# Designing a minibinder against the anti-sigma factor ChrR

The target is the anti-sigma factor ChrR from Pseudomonadota.

Target sequence: MSEMFEVADNVDVLKLPVAESLILKSREMPWQHSDAPGFWVKPLVEDECQGIRTWLMKVDAGAFSEMHGHRQYEQIYVLEGSFYDQDNVYGPGDFIVRAPGALHTAGSEEGALVLLFYSSKANAG

Starting binder sequence: QVAGLGEGSPLPVDEYIAQARRLLRRLRRTLASGDLSRRERRMYRRFYRSAQRMLRALLRARAAQ

This is the structural model for those sequences.
């Protein structure tokens, strides 16, 4: 088992399978720096045609991301630590859903690990 | 960073502006409540400033349309 071999050279992110199942061992992937200082990501699934992104995100203690919104729905499941926005502090097991365009800050005092799902609107009227 | 303005934006700029203004009003009320610890007050001020920066960016984007 190699610790950084392919991930260090390339991101081994999955596309959505047409049939059968795929596996990605995220613990073997390196963290990638995001645009926001102290926010690190592991892209697990990215399928632009289907409008789907699934990321693991680690937030360093003390990290803060300025007010922003996303083009897609954002779903957040807290795995470890604590994660806050301007309205709440979230702990392990908490789940957040944000509409496209919903403005929010993001950060953590103690550090956090979260699972993120981004999806586009389907044929909504 | 402005939240997805332009092509494919999920909201019109005026709806983003309304959202930002509502956030600023809520944060101002929270800051005025008097029940905040020093740490909490510092955090809500940070949220408030971030919302102000977003509102200014949204107003600039609207003016450029």
């Amino acid at each position: 088992m190699s610790e950084m071999f392919e991930v260090a050279d390339n991101v081994d992110v999955l596309k959505l399978p047409v049939a059968e199942s795929l596996i990605l061992k995220s613990r073997e992937m390196p963290w990638q720096h995001s645009d926001a200082p102290g926010f690190w990501v592991k892209p697990l699934v990215e399928d632009e045609c289907q409008g789907i992104r699934t990321w693991l995100m680690k937030v360093d203690a003390g990290a803060f991301s300025e007010m922003h919104g996303h083009r897609q729905y954002e779903q957040i499941y807290v795995l470890e630590g604590s994660f806050y926005d301007q309205d709440n502090v979230y702990g392990p097991g908490d789940f957040i859903v944000r509409a496209p365009g919903a403005l929010h800050t993001a950060g953590s005092e103690e550090g956090a690990l979260v699972l993120l799902f981004y999806s586009s609107k389907a044929n909504a009227g | 960073q402005v939240a997805g303005l332009g092509e494919g934006s999920p909201l019109p700029v005026d709806e983003y502006i309304a959202q930002a203004r509502r956030l600023l009003r809520r944060l101002r009320r929270t800051l005025a409540s008097g029940d905040l610890s020093r740490r909490e007050r510092r955090m809500y001020r940070r949220f408030y400033r971030s919302a102000q920066r977003m509102l200014r960016a949204l107003l600039r984007a609207r003016a450029a349309q």

All structures and changes in binding described here are computed, not measured.

## 1. Ala3→Asn and Gly4→Tyr

The binder with Ala3→Asn and Gly4→Tyr should bind about as avidly as the incumbent, the best design so far (here, the starting sequence). In the binder's N-terminal loop, position 3 trades packing on target Gly69 for a backbone hydrogen bond to target Arg71. Tyr4 lies against the target's His68, Gly69 and Leu103, where glycine only grazed Arg71. The added contacts bring no clear benefit, and neither mutation is kept.

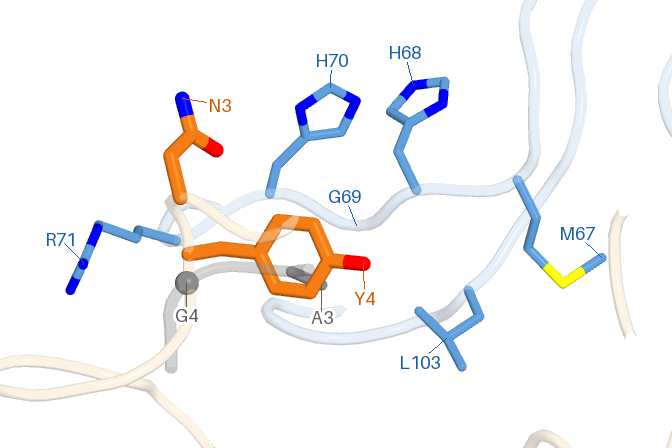
Ala3→Asn and Gly4→Tyr near target His68, Gly69, Arg71 and Leu103, with old side chains gray, new ones orange and target residues blue. Throughout, dashed lines are the polar contacts of just the one model drawn; the text goes by what most predictions agree on, which may be fewer bonds.

## 2. Arg46→Ile

As a result of Arg46→Ile, predicted affinity is neither gained nor lost. This helix 2 position packs against target Phe64 with either side chain, although binder Ser50 loses its own contact with the ring. Nonpolar contact seems to be enough here, without the charge. The incumbent stays.

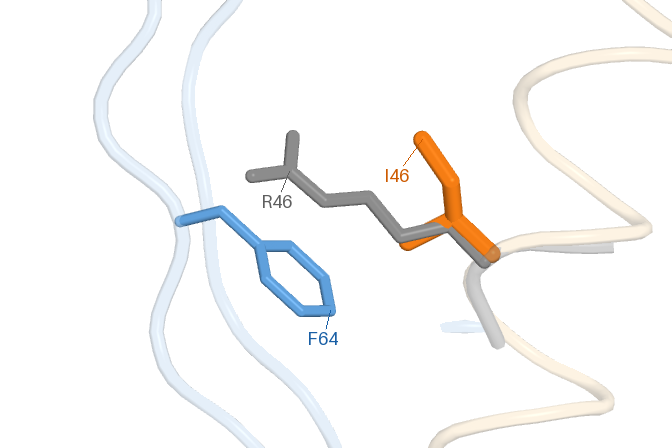
Arg46→Ile beside target Phe64.

## 3. Tyr44→Lys

Relative to the incumbent, Tyr44→Lys makes the modelled interaction stronger. The tyrosine, on helix 2, hardly reaches target Gln86, whereas lysine hydrogen-bonds to that residue's backbone. A flexible donor probably suits this spot better than a ring, even though binder Ser50 slips off target Phe64. This variant becomes the incumbent.

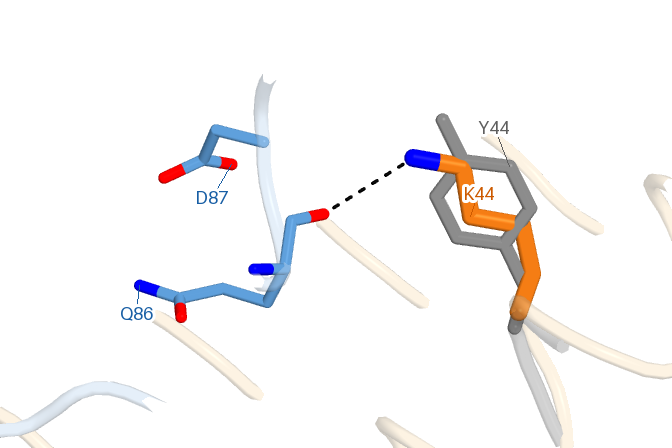
Tyr44→Lys with target Gln86 and Asp87.

## 4. Gln19→His

With Gln19→His, the binder likely ranks far below the incumbent. On helix 1, Gln19 hydrogen-bonds to the backbone of target Gly101 and Leu103. Histidine packs on target Ala102 and Leu103 but makes neither bond. The binder also shifts, and its loop loses contacts with target Gly69 and Arg71. The glutamine amide, both donor and acceptor, appears to hold the binder in register, and it stays.

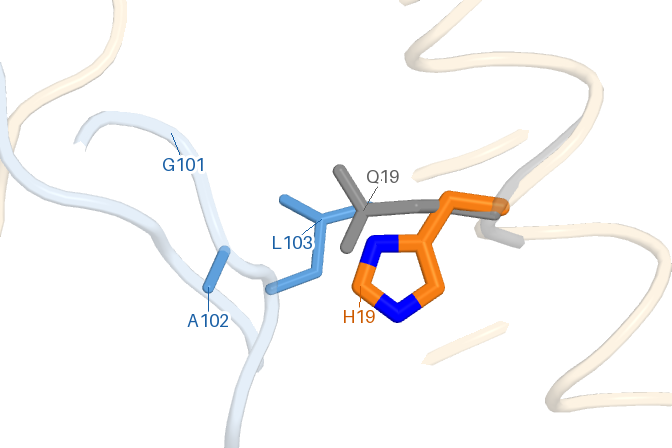
Gln19→His with target Gly101, Ala102 and Leu103.

## 5. Tyr16→Asn

Carrying Tyr16→Asn, the binder is predicted to bind far worse than the incumbent. Tyr16, on helix 1, covers target Gly101 and Leu103. Asparagine still touches Leu103 and hydrogen-bonds to the Gly101 backbone, but the binder changes position, its loop giving up several contacts and reaching target Asp35 and Trp55. The new bond apparently cannot replace a broad aromatic face, so tyrosine is retained.

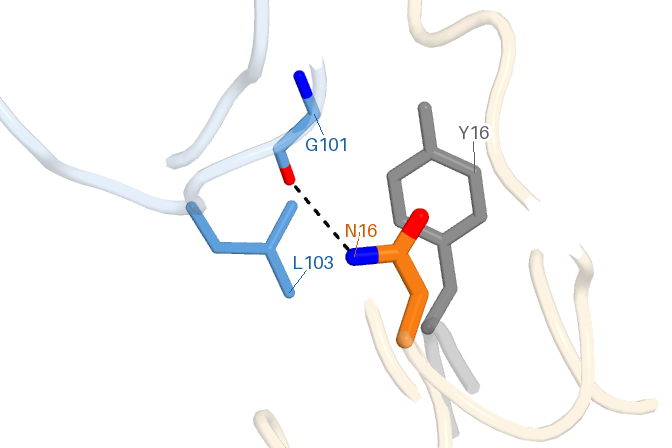
Tyr16→Asn with target Gly101 and Leu103.

## 6. Gln19→Arg

The binder with Gln19→Arg should bind much less avidly than the incumbent. Arginine keeps a hydrogen bond to the backbone of target Gly101, but loses both the bond to Leu103 and the packing against it. Binder Ala3, Gly8 and Leu23 also lose contacts. As with histidine, the likely problem is that the side chain cannot bridge both backbone sites. The mutation is dropped.

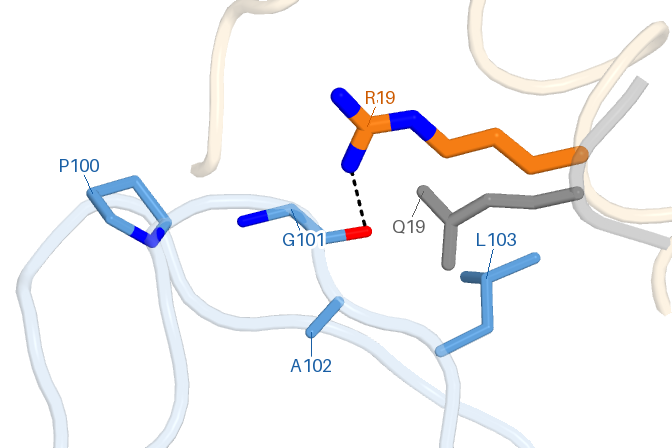
Gln19→Arg with target Pro100, Gly101, Ala102 and Leu103.

## 7. Arg46→Tyr

As a result of Arg46→Tyr, much of the predicted affinity is lost. Arginine and isoleucine both pack on target Phe64, but tyrosine finds no stable partner on the target. Binder Leu23 picks up target Leu103, while Ala3 leaves target Gly69. The rigid ring may not fit where an aliphatic chain does. Arg46 remains.

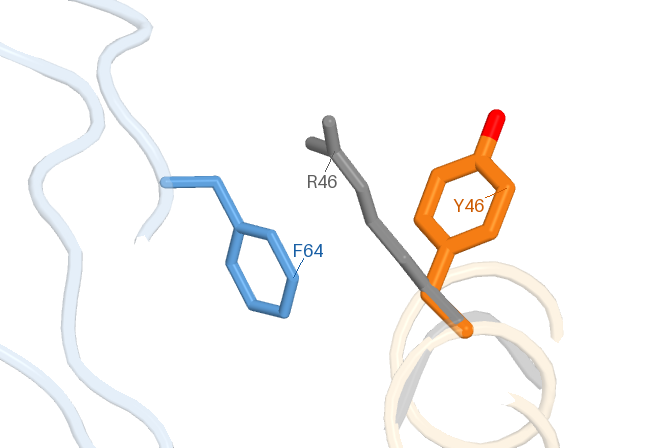
Arg46→Tyr beside target Phe64.

## 8. Gly6→Pro and Phe47→Asn

Relative to the incumbent, Gly6→Pro and Phe47→Asn together strengthen the predicted interaction. Pro6 rests against target Arg71, where glycine had no steady contact, and may stiffen the loop. On helix 2, Asn47 gives up the phenylalanine's packing on target Phe64 and Tyr84, stays against Gln86 and Thr105, and hydrogen-bonds to Thr105 and the Asp85 backbone.

Elsewhere, binder Gly4 gains a backbone-to-backbone bond with target Gly69 and Arg42 a salt bridge with target Glu109, while Lys44 and Gly8 lose their hydrogen bonds. Neither mutation can be credited alone, and both pass into the new incumbent.

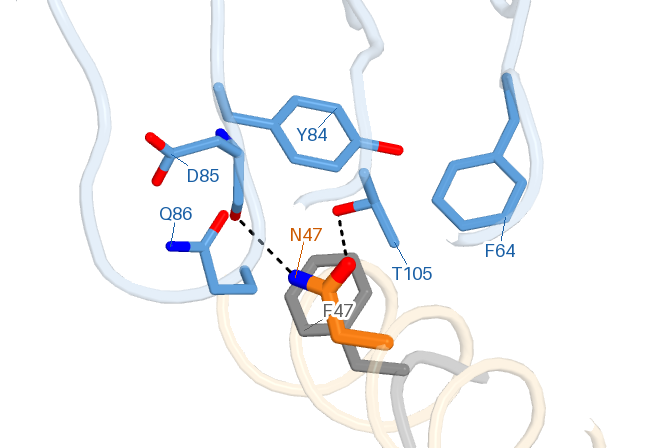
Phe47→Asn with target Phe64, Tyr84, Asp85, Gln86 and Thr105.

## 9. Arg53→Glu

With Arg53→Glu, the binder likely ranks alongside the incumbent. The mutation replaces a salt bridge from helix 2 to target Glu66 with two negative charges close together. The contacts do not explain why this is tolerated, though water may screen the pair. The incumbent is unchanged.

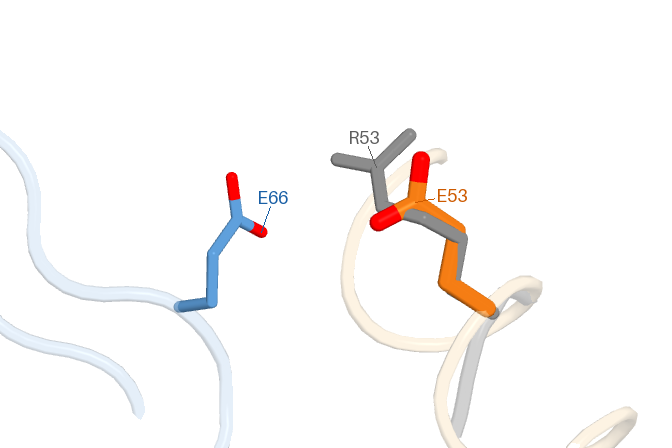
Arg53→Glu beside target Glu66.

## 10. Asn47→Thr and Met54→Tyr

Carrying Asn47→Thr and Met54→Tyr, the binder is expected to bind far worse than the incumbent. Thr47 still touches target Gln86 and Thr105 but makes neither of the asparagine's hydrogen bonds. Tyr54, further along helix 2, contacts target Met67 and Leu103 as methionine does. Binder Gly4 and Pro6 lose their hold. The missing bonds or the bulkier ring could be responsible, and both mutations are discarded.

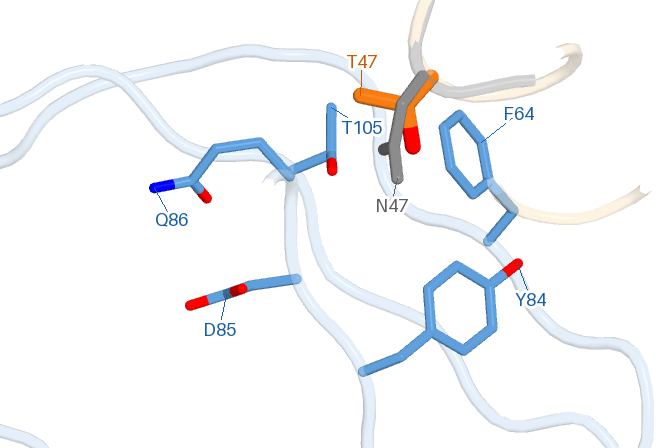
Asn47→Thr with target Phe64, Tyr84, Asp85, Gln86 and Thr105.

## 11. Leu27→Gly and Arg39→Gln

The binder with Leu27→Gly and Arg39→Gln should bind about as avidly as the incumbent. Leu27, on helix 1, only brushes target Gln86, so glycine has little contact to lose. On helix 2, Gln39 lies against target Glu109 just as arginine does. Both positions seem peripheral, and neither mutation is carried forward.

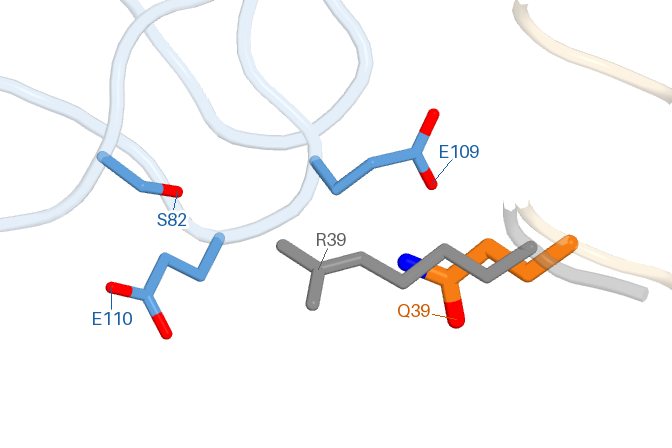
Arg39→Gln with target Ser82, Glu109 and Glu110.

## 12. Arg53→Leu

As a result of Arg53→Leu, computed affinity is essentially unchanged. Leucine cannot form the salt bridge and scarcely touches target Glu66. With both charge reversal and charge removal tolerated, this bridge probably contributes little. The incumbent keeps Arg53.

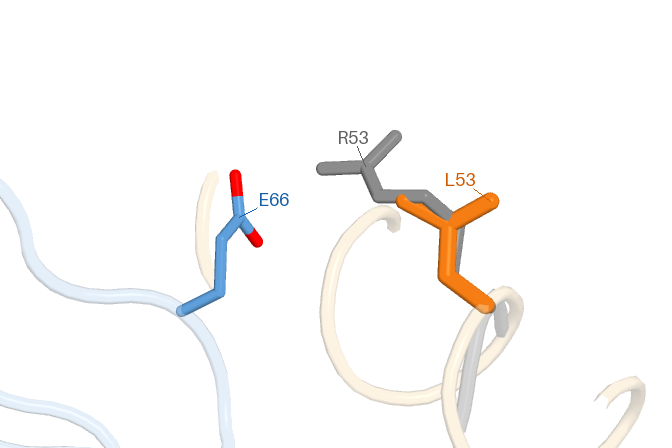
Arg53→Leu beside target Glu66.

## 13. Leu11→Phe

Relative to the incumbent, Leu11→Phe makes the predicted interaction weaker. Leu11, in the binder's loop, sits against target Gly101. Phenylalanine reaches target Pro100 as well, but binder Pro10 comes off target Arg71, even as Gly8 regains a backbone bond there. The larger ring may disturb how the loop lies. Leucine is retained.

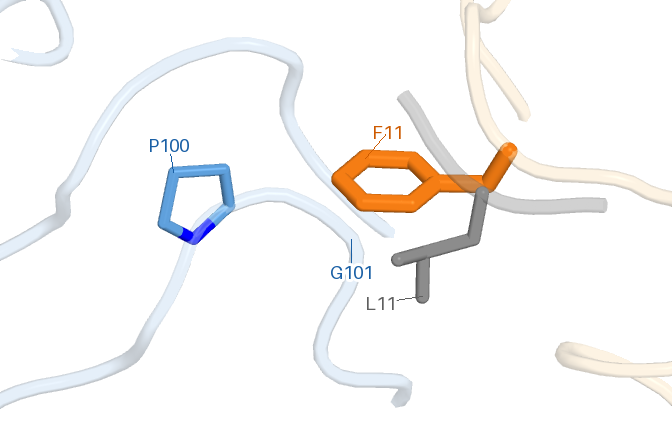
Leu11→Phe with target Pro100 and Gly101.

## 14. Leu23→Ile

With Leu23→Ile, the binder likely ranks above the incumbent. This helix 1 position keeps its packing on target Met67 and Gln86 and adds Leu103. Binder Lys44 recovers its bond to the target Gln86 backbone, while Arg46 loses one to target Tyr84. Branching nearer the backbone plausibly fits this largely nonpolar patch better at the same size. The variant becomes the incumbent.

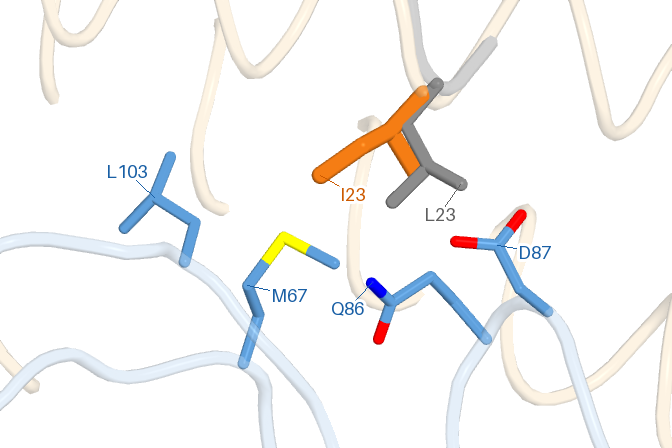
Leu23→Ile with target Met67, Gln86, Asp87 and Leu103.

## 15. Leu11→Asn and Met54→Arg

Carrying Leu11→Asn and Met54→Arg, the binder is predicted to bind far worse than the incumbent. Asn11 leaves target Gly101 and only skims Pro100, and binder Gly4, Pro6 and Pro10 each lose a contact. Arg54 still packs on target Met67 and Leu103, but brings a charge to that nonpolar surface. Either mutation could account for the drop, and neither is kept.

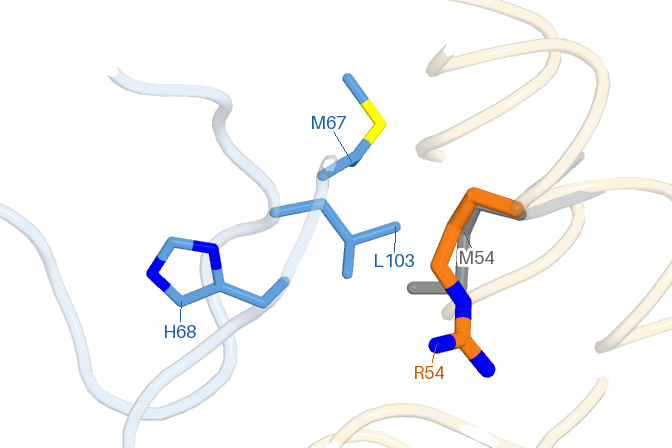
Met54→Arg with target Met67, His68 and Leu103.

## 16. Met54→Thr

The binder with Met54→Thr should bind less avidly than the incumbent. Methionine spans target Met67 and Leu103, while the shorter, more polar threonine reaches only Met67. Lost nonpolar coverage is the likely cost, and Met54 stays.

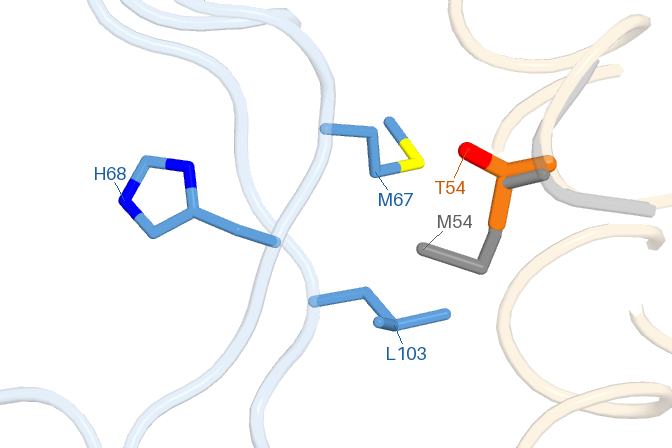
Met54→Thr with target Met67, His68 and Leu103.

## What the target wants from a binder

The best design is variant 14, which carries Gly6→Pro, Leu23→Ile, Tyr44→Lys and Phe47→Asn. It is predicted to bind far better than the starting design, with a confidently modelled interface.

Final binder sequence: QVAGLPEGSPLPVDEYIAQARRILRRLRRTLASGDLSRRERRMKRRNYRSAQRMLRALLRARAAQ

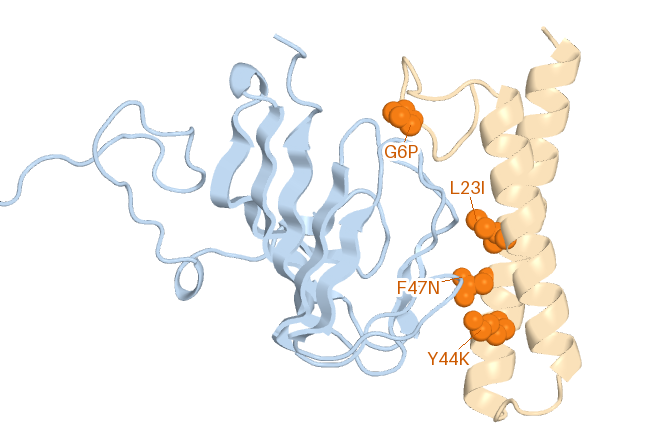
The final complex, with the target pale blue, the binder pale orange and side chains that differ from the start as orange spheres.

The predictions favor close coverage of the target's Met67, Gly101 and Leu103. On the binder, that means an aromatic face at 16, isoleucine at 23, a long nonpolar chain such as methionine at 54 and leucine at 11. Position 46 suits a side chain with an aliphatic stretch that can lie against target Phe64.

They also favor hydrogen bonds to the target's backbone: Gln19 to Gly101 and Leu103, Lys44 to Gln86 and Asp87, and Asn47 to Asp85. The gain that comes with Asn47 is shared with Pro6, which packs on target Arg71. Binder positions 27, 39 and 53 appear tolerant.

The predictions argue against histidine or arginine at 19, asparagine at 16, threonine at 54, and the rings tried at 11 and 46. Extra contacts alone, as with Tyr4 or Phe11, are no guarantee of a better predicted binder.